How can a small protein grip a surface where greasy side chains lie among charged ones? Covering nonpolar groups releases ordered water, but covering a charge is costly unless it finds a partner. This largely helical site on a hydrogenase maturation protease from Cyanophyceae poses that problem to a 71-residue minibinder.

Target sequence: MNETVMVIGYGNDLYSDDGIGQRVANAIATWHLSTVKSLAVSQLIPKLTTTLASVELVIFVNAYLGSESSQVQVQSLLPSLSSLISGHINDPRSLLALTQASYGYCPTAWLVRVPGLYFEVGDDLSPVAETGIAIALVKIIQILDRNNNLWLNFG

Starting binder: RRRRRLLRRLDEALERFARRQPRGDGEVEITITRDEDEDEDEVERFLRRLFAPYPLRREDGNFVLTLPRRR

Modelled complex:
Amino acid sequence: MNETVMVIGYGNDLYSDDGIGQRVANAIATWHLSTVKSLAVSQLIPKLTTTLASVELVIFVNAYLGSESSQVQVQSLLPSLSSLISGHINDPRSLLALTQASYGYCPTAWLVRVPGLYFEVGDDLSPVAETGIAIALVKIIQILDRNNNLWLNFG
Amino acid sequence: RRRRRLLRRLDEALERFARRQPRGDGEVEITITRDEDEDEDEVERFLRRLFAPYPLRREDGNFVLTLPRRR
């Protein structure tokens, strides 16, 4: 079974911990898994619907403003027409709704949210963000593991 | 399966570390323990691939992952 997976890490990497999503996507690119592609982007745009229509699974990764006690969150996503109509295009649920409307198809979707502390201009990540990135990599492997093909390729 | 047990141990170790937040200027290091029935070379290859951006070293049959310290 060939399951194609896209990991989309998004956020503005000129703004310190808002670069977490892109860092995760770039780390996953180094895994060199033939069934897993990754994109690092500054924001979600409607152009990505073509990509979403071509995969079986998408994992979105971004930052959220947290505290030192905040945790990496993992949640499944469904398309949200109301989010799309409200114009929240940088919300992955809006992008999923647009994909479904445009192509009649929507991949299985997950969102991994990683806490950050500092979002001012800068290119350094906080220790909380760095720990969160490591956790996110494990969470993403766990999501991929639900499709046994990953373990065969990875190990 | 052994790999899934390792992944679960990793998740638990990292989550415990995240809750305790380091306070000093020193390097942040997380020890990843190896079960006796896990091959050291296999576990190392897996961890190096999983955490490729971060330094990993062997220590007394276990592994130590180094995270960047606070600026």

All structures and outcomes here come from computation, and none from experiment. Each step applies one or more swaps to the best design so far and is compared with it.

Problem: Phe17, in the binder's first helix, rests against the target's Thr131. What does adding a hydroxyl with F17Y do?

Solution: The ranking hardly moves, and Phe17 stays. Tyrosine only grazes Thr131, while contacts appear elsewhere, including a hydrogen bond from binder Tyr54 to target Arg23. These shifts may offset one another.

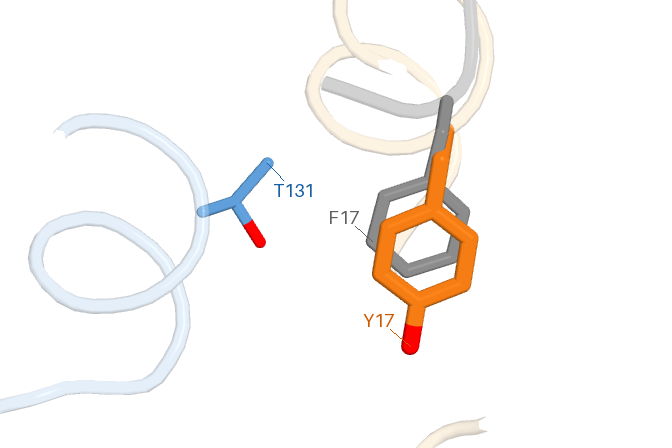
F17Y beside target Thr131, with the old side chain gray, the new one orange and target residues blue. These views use one predicted model apiece and draw its polar contacts as dashes; the text counts only contacts that most of the models share.

Problem: The binder's Arg70, in its tail, lies against target Pro127. How does R70L fare?

Solution: It ranks worse and is dropped. Leucine settles on the target's Asp124 and Leu125 instead. A positive side chain may suit this acidic neighborhood better than a purely hydrocarbon one.

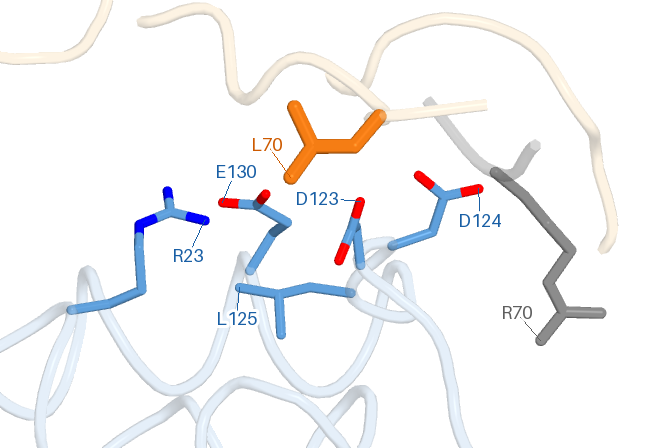
R70L near target Asp124 and Leu125, with the old binder laid onto the new pose.

Problem: Phe51, in the loop after the binder's second helix, touches target Ala134 and Val138. What comes of F51L?

Solution: The calculation favors it, and Leu51 is carried forward. Leucine keeps Ala134 and trades Val138 for Leu137, although the binder's Pro68 and Arg70 loosen their contacts. A smaller, branched side chain probably fits this nonpolar patch better than a flat ring.

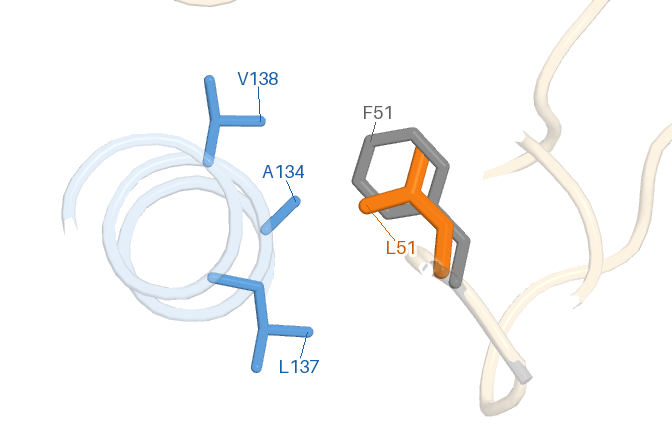
F51L with target Ala134, Leu137 and Val138.

Problem: On the binder's third strand, Leu67 meets target Thr131 and Pro68 grazes Glu130. What happens with L67V and P68A together?

Solution: The pair ranks about the same and is not adopted. Val67 still reaches Thr131 and Ala68 finds target Pro127. Binder Tyr54 gains packing against Glu130 while Phe17 loses Thr131, which suggests an even exchange.

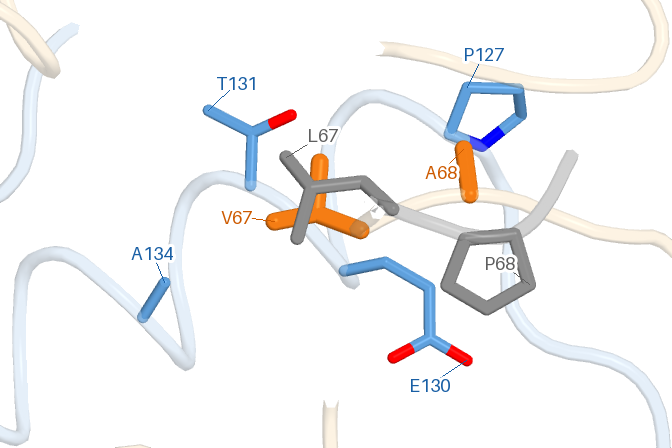
L67V and P68A beside target Pro127, Glu130 and Thr131.

Problem: Binder Glu15 touches target Ile135 and forms a salt bridge with Lys139. Binder Tyr54 hydrogen-bonds to Glu130 and covers Ile133 and Ala134, while Arg45 and Arg71 skim the target's Gly155 and Asp124. What follows from E15K, R45D, Y54H and R71Y?

Solution: By the model, this variant is far less likely to bind, and it is discarded. It has no reliable placement, so its contacts are unknown. Lys15 could repel Lys139, and histidine offers less nonpolar surface than tyrosine, but neither effect is isolated.

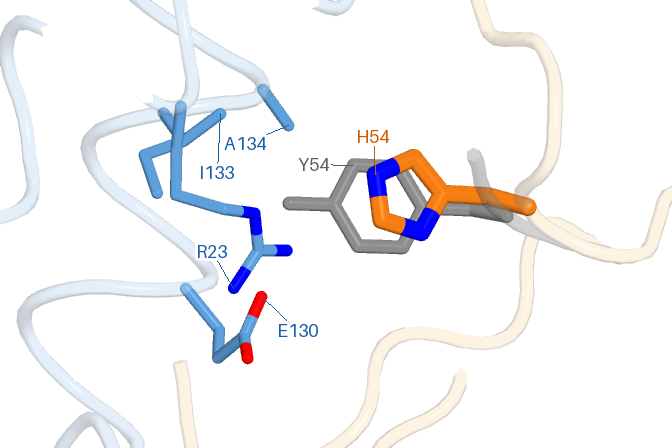
Y54H near target Glu130, Ile133 and Ala134, with the variant laid onto the earlier pose.

Problem: Leu14, in the binder's first helix, sits on target Ala134 and Ile135, and Arg45, in the second, just reaches target Gly155. How do L14R and R45Q compare with the best design so far?

Solution: They rank far worse and are left behind. The model cannot settle on a bound arrangement. The likelier culprit is Arg14, which would push a charge onto a nonpolar surface.

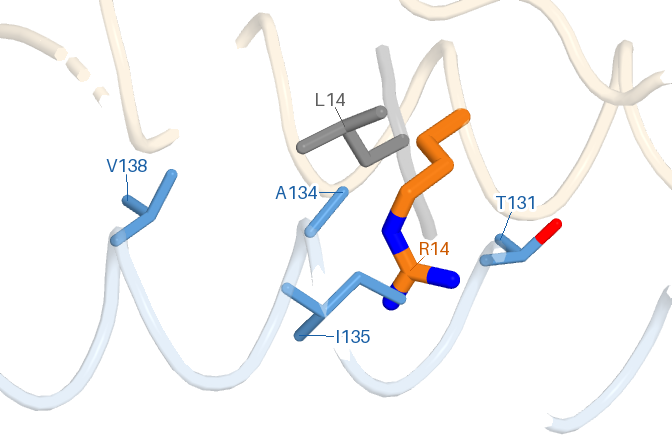
L14R, overlaid on the earlier pose, with target Ala134, Ile135 and Val138.

Problem: Binder Arg4 pairs with target Asp145, and binder Leu7 contacts Ile141, Gln142 and Trp151. The binder's Pro53 rests on Ala27, and its Pro68 brushes Glu130. What is the effect of R4D, L7K, P53V and P68A?

Solution: The set is strongly disfavored by the calculation and is not kept. No trustworthy complex emerges. Plausibly, Asp4 faces a like charge and Lys7 pays to shed water among greasy neighbors, though the four swaps cannot be separated.

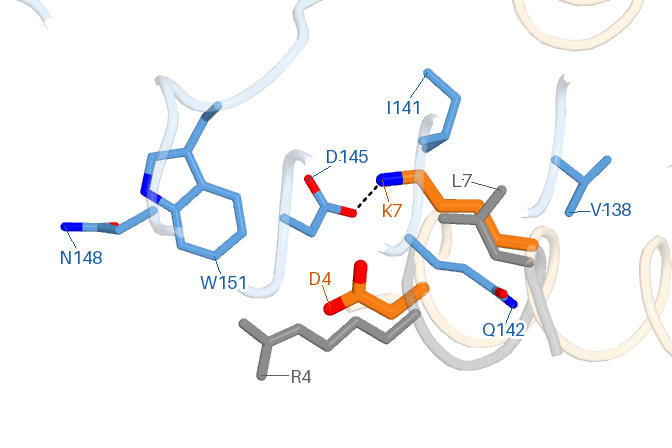
L7K and R4D with target Ile141, Gln142, Asp145 and Trp151.

Problem: Binder Arg3 lies on target Trp151 and hydrogen-bonds to the Phe154 backbone, and binder Pro53 touches Ala27. The binder's Ala18 lightly contacts Glu68, Thr131 and Ile135, as its Arg70 does Leu125 through Pro127. What about R3Y, A18W, P53W and R70G?

Solution: These are computed to be highly unfavorable, and none is retained. Trp18 spreads over target Ser70, Pro115, Val128, Thr131 and Ile135, and Trp53 over Arg23, Asn26 and Ala27. Yet Tyr3 merely grazes Gly155, and binder Phe17, Leu50 and Tyr54 each lose packing. The bulky rings may lever the binder out of its seat, so new contacts need not mean a better fit.

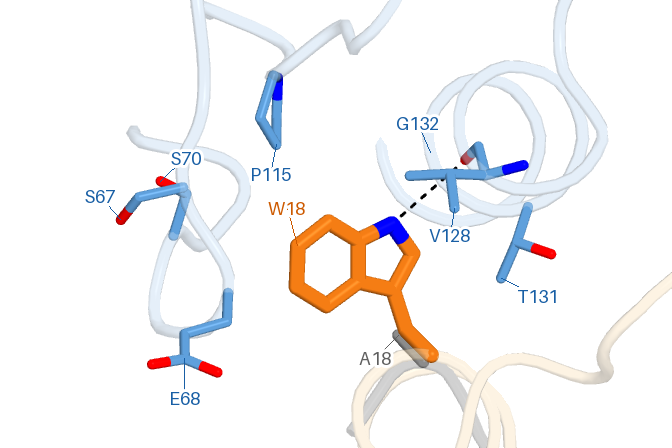
A18W among target Ser70, Pro115, Val128 and Thr131.

Problem: Leu50, in the binder's second helix, nestles among target Trp31, Leu137, Ile141 and Phe154, and Leu51 covers Ala134 and Leu137. Binder Gln21 touches Val128, and Arg71 skims Asp124. Where do Q21T, L50Y, L51H and R71K lead?

Solution: The design ranks far worse and is set aside. Its position on the target is uncertain. Replacing both leucines with more polar rings probably spoils their fit to the nonpolar surface.

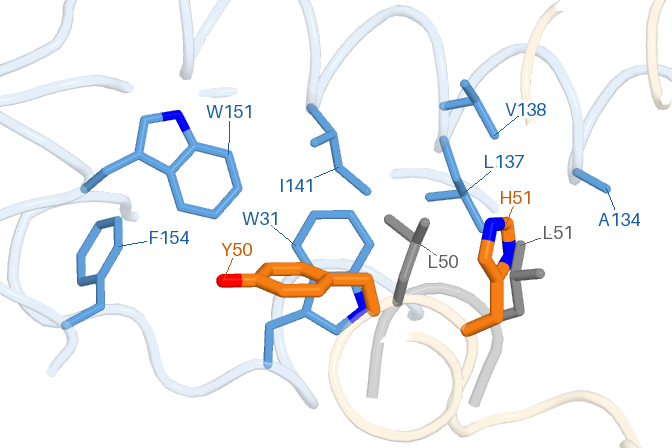
L50Y and L51H with target Trp31, Ala134, Leu137, Ile141 and Phe154.

Problem: The binder's Leu51 lies against target Ala134 and Leu137. What does L51N do alone?

Solution: Binding becomes far less likely, by the model, so leucine stays. No dependable structure of the complex results. Asparagine is close to leucine in size, which points to polarity: its amide would give up water with no hydrogen bond from these side chains in return.

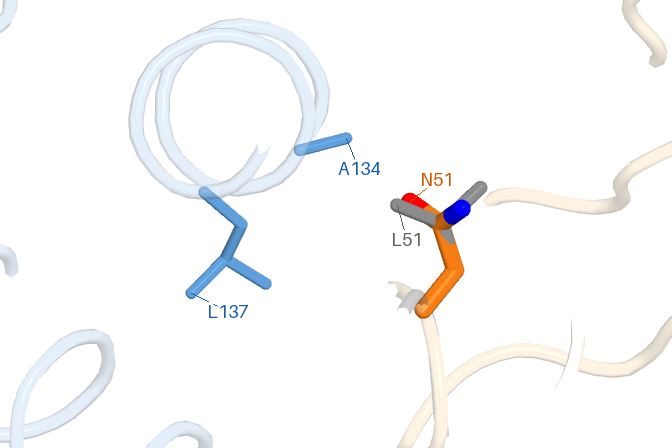
L51N beside target Ala134 and Leu137.

Problem: Binder Leu50 contacts target Trp31, Leu137, Ile141 and Phe154, and binder Leu67 contacts Thr131. How does the design respond to L50V and L67N?

Solution: The calculation strongly disfavors the pair, and both leucines remain. Val50 keeps a backbone hydrogen bond to Trp31 but no longer packs against that residue or Leu137. Asn67 shifts to target Glu130. Valine seems too short for this spot, though Asn67 may share the blame.

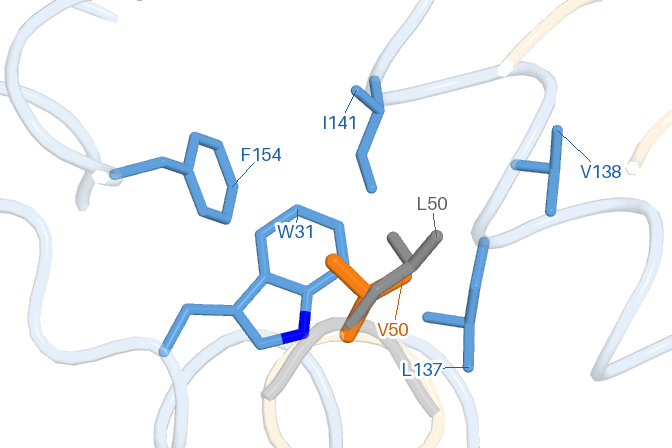
L50V with target Trp31, Leu137, Ile141 and Phe154.

Problem: The binder's Arg3 and Leu7 both touch target Trp151, its Leu50 sits by Trp31 and Ile141, and its Ala52 grazes Thr30. What results from R3K, L7I, L50R and A52Q?

Solution: The combination ranks far worse and goes no further. The binder cannot be placed with confidence. A long, charged Arg50 amid nonpolar side chains is the most plausible cause, and it could mask whatever the other swaps do.

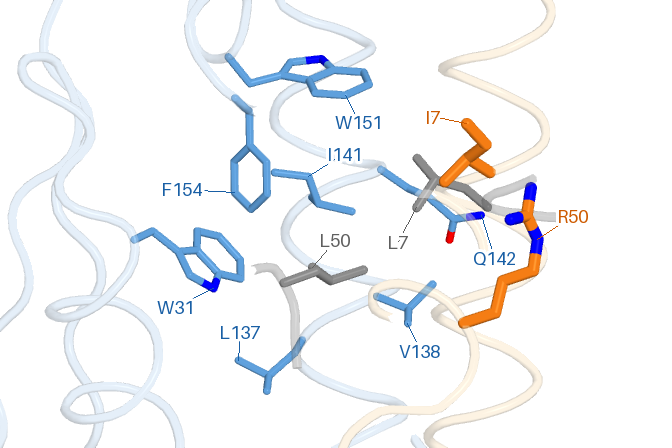
L50R and L7I, laid onto the earlier pose, near target Trp31, Ile141, Gln142 and Trp151.

Problem: Binder Leu7 meets target Ile141, Gln142 and Trp151, while binder Pro68 barely reaches Glu130. What do L7I and P68A do as a pair?

Solution: They rank better, and both join the best design so far. Ile7 holds Ile141 and Gln142, and Ala68 has no steady partner. Binder Asp11 gains target Val138, and Arg45 gains Gly155. The first helix may seat more snugly, but neither swap can take sole credit. Both appeared in rejected sets, which shows how little a group's result says about each member.

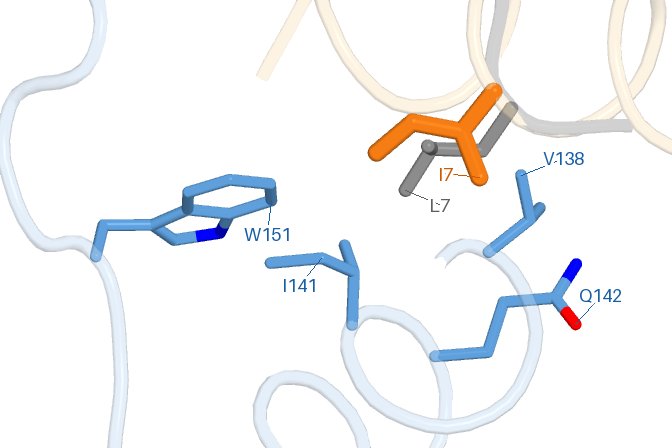
L7I with target Val138, Ile141, Gln142 and Trp151.

Problem: The binder's loop residue Tyr54 hydrogen-bonds to the side chain and backbone of target Glu130, and lies across Glu130, Ile133 and Ala134. What happens when Y54F removes its hydroxyl?

Solution: The swap is computed to be roughly neutral, so tyrosine remains. Phenylalanine loses the hydrogen bonds but keeps the packing. The ring probably does the useful work, with the hydroxyl's bonds worth little more than those it could make with water.

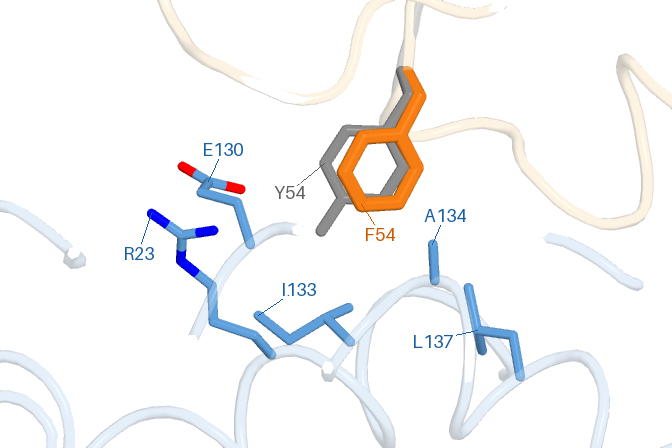
Y54F beside target Glu130, Ile133 and Ala134.

Problem: Binder Asp11 and Glu15 both form salt bridges with target Lys139, and touch Val138 and Ile135 respectively. Binder Tyr54 bonds to Glu130, and Ala68 has no steady contact. How do D11L, E15A, Y54F and A68V fare?

Solution: They are heavily disfavored by the calculation and are abandoned. No convincing bound structure is found. Since Y54F alone is neutral, suspicion falls on the loss of both acidic partners of Lys139, although Val68 is not excluded.

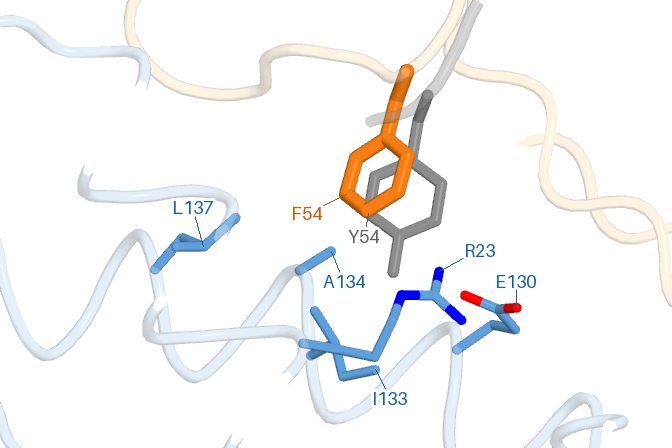
Y54F near target Glu130, Ile133 and Ala134, with the variant superposed on the earlier pose.

Problem: In the best design so far, the tail residue Arg70 has no lasting contact with the target. What does R70Y change?

Solution: The rank is essentially unchanged, and arginine stays. Tyr70 leans on target Pro127 and binder Gln21 reaches Glu68, while Arg45 loses Gly155. A positive charge thus seems unnecessary here, and the contacts do not explain why leucine fared worse earlier.

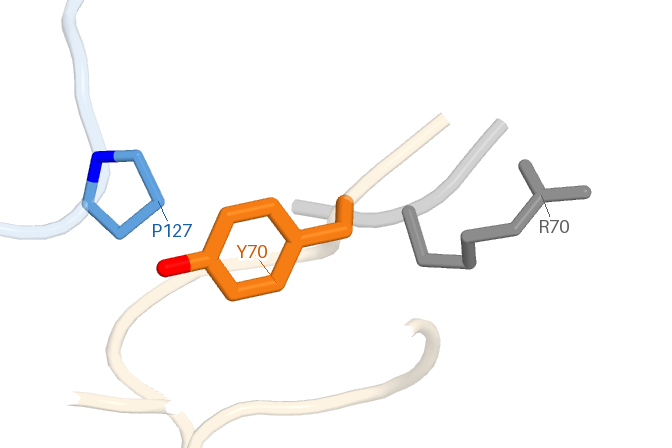
R70Y beside target Pro127, with the old binder laid onto the new pose.

Problem: In the binder's first helix, Arg3 touches target Trp151, Arg4 pairs with target Asp145, and Ala13 has no steady partner. Binder Tyr54 still bonds to Glu130. What comes of R3L, R4N, A13E and Y54F?

Solution: The model finds this design more likely to bind, and all four swaps are kept. Leu3 and Asn4 only skim the target, Glu13 makes no steady contact, and Phe54 retains the ring's packing. The contacts do not explain the gain. One possibility is that less positive charge eases repulsion within this arginine-rich helix.

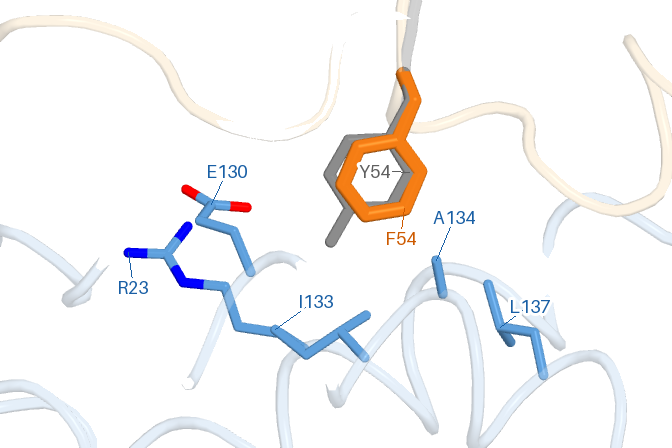
Y54F with target Arg23, Glu130, Ile133, Ala134 and Leu137.

Problem: Binder Arg19 grazes target Gln71, binder Arg23 forms a salt bridge with target Glu68, and Arg69 has no stable contact. The binder's Leu50 lies among Trp31, Leu137, Ile141 and Phe154. What is the effect of R19E, R23K, L50T and R69K?

Solution: The variant ranks worse and is not taken up. Thr50 keeps Trp31 and Ile141 but loses Leu137 and Phe154, and Lys23 lets go of Glu68. Glu19 and Lys69 remain peripheral. Thinner packing and the missing salt bridge could both contribute.

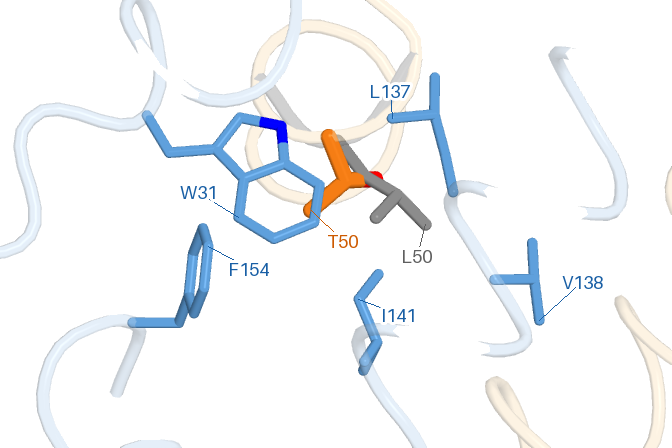
L50T with target Trp31, Leu137, Ile141 and Phe154.

The best design overall comes from step 17. It carries R3L, R4N, L7I, A13E, F51L, Y54F and P68A, ranks far better than the start, and has a confidently predicted interface.

Final binder: RRLNRLIRRLDEELERFARRQPRGDGEVEITITRDEDEDEDEVERFLRRLLAPFPLRREDGNFVLTLARRR

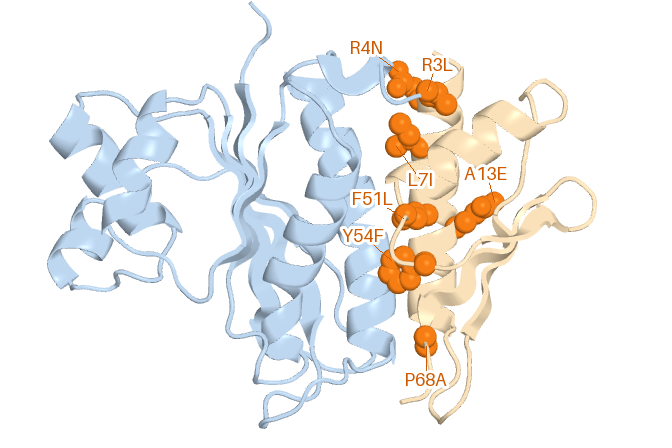
The final complex, with the target pale blue, the binder pale orange and side chains that differ from the start as orange spheres.

What, then, does this target want from a binder? The predictions favor a nonpolar core laid along the target helix that carries Ala134, Leu137 and Ile141. Binder position 51 gives the cleanest evidence: leucine ranks above phenylalanine and far above asparagine. They also favor leucine at binder positions 14 and 50 and isoleucine at 7, though those were changed only alongside others. At 54, either phenylalanine or tyrosine serves. Binder Phe46 and Arg49, never varied, cover the target's Trp151, Phe154 and Trp31 between them.

Around that core, the favored designs keep acidic side chains at binder positions 11 and 15, facing target Lys139, and the best also pairs binder Arg23 with target Glu68. The salt bridge to target Asp145 and the hydrogen bonds to Glu130 appear dispensable. The predictions argue against adding several bulky rings at the rim, shortening Leu50, and above all putting charged or polar side chains at binder positions 7, 14, 50 and 51.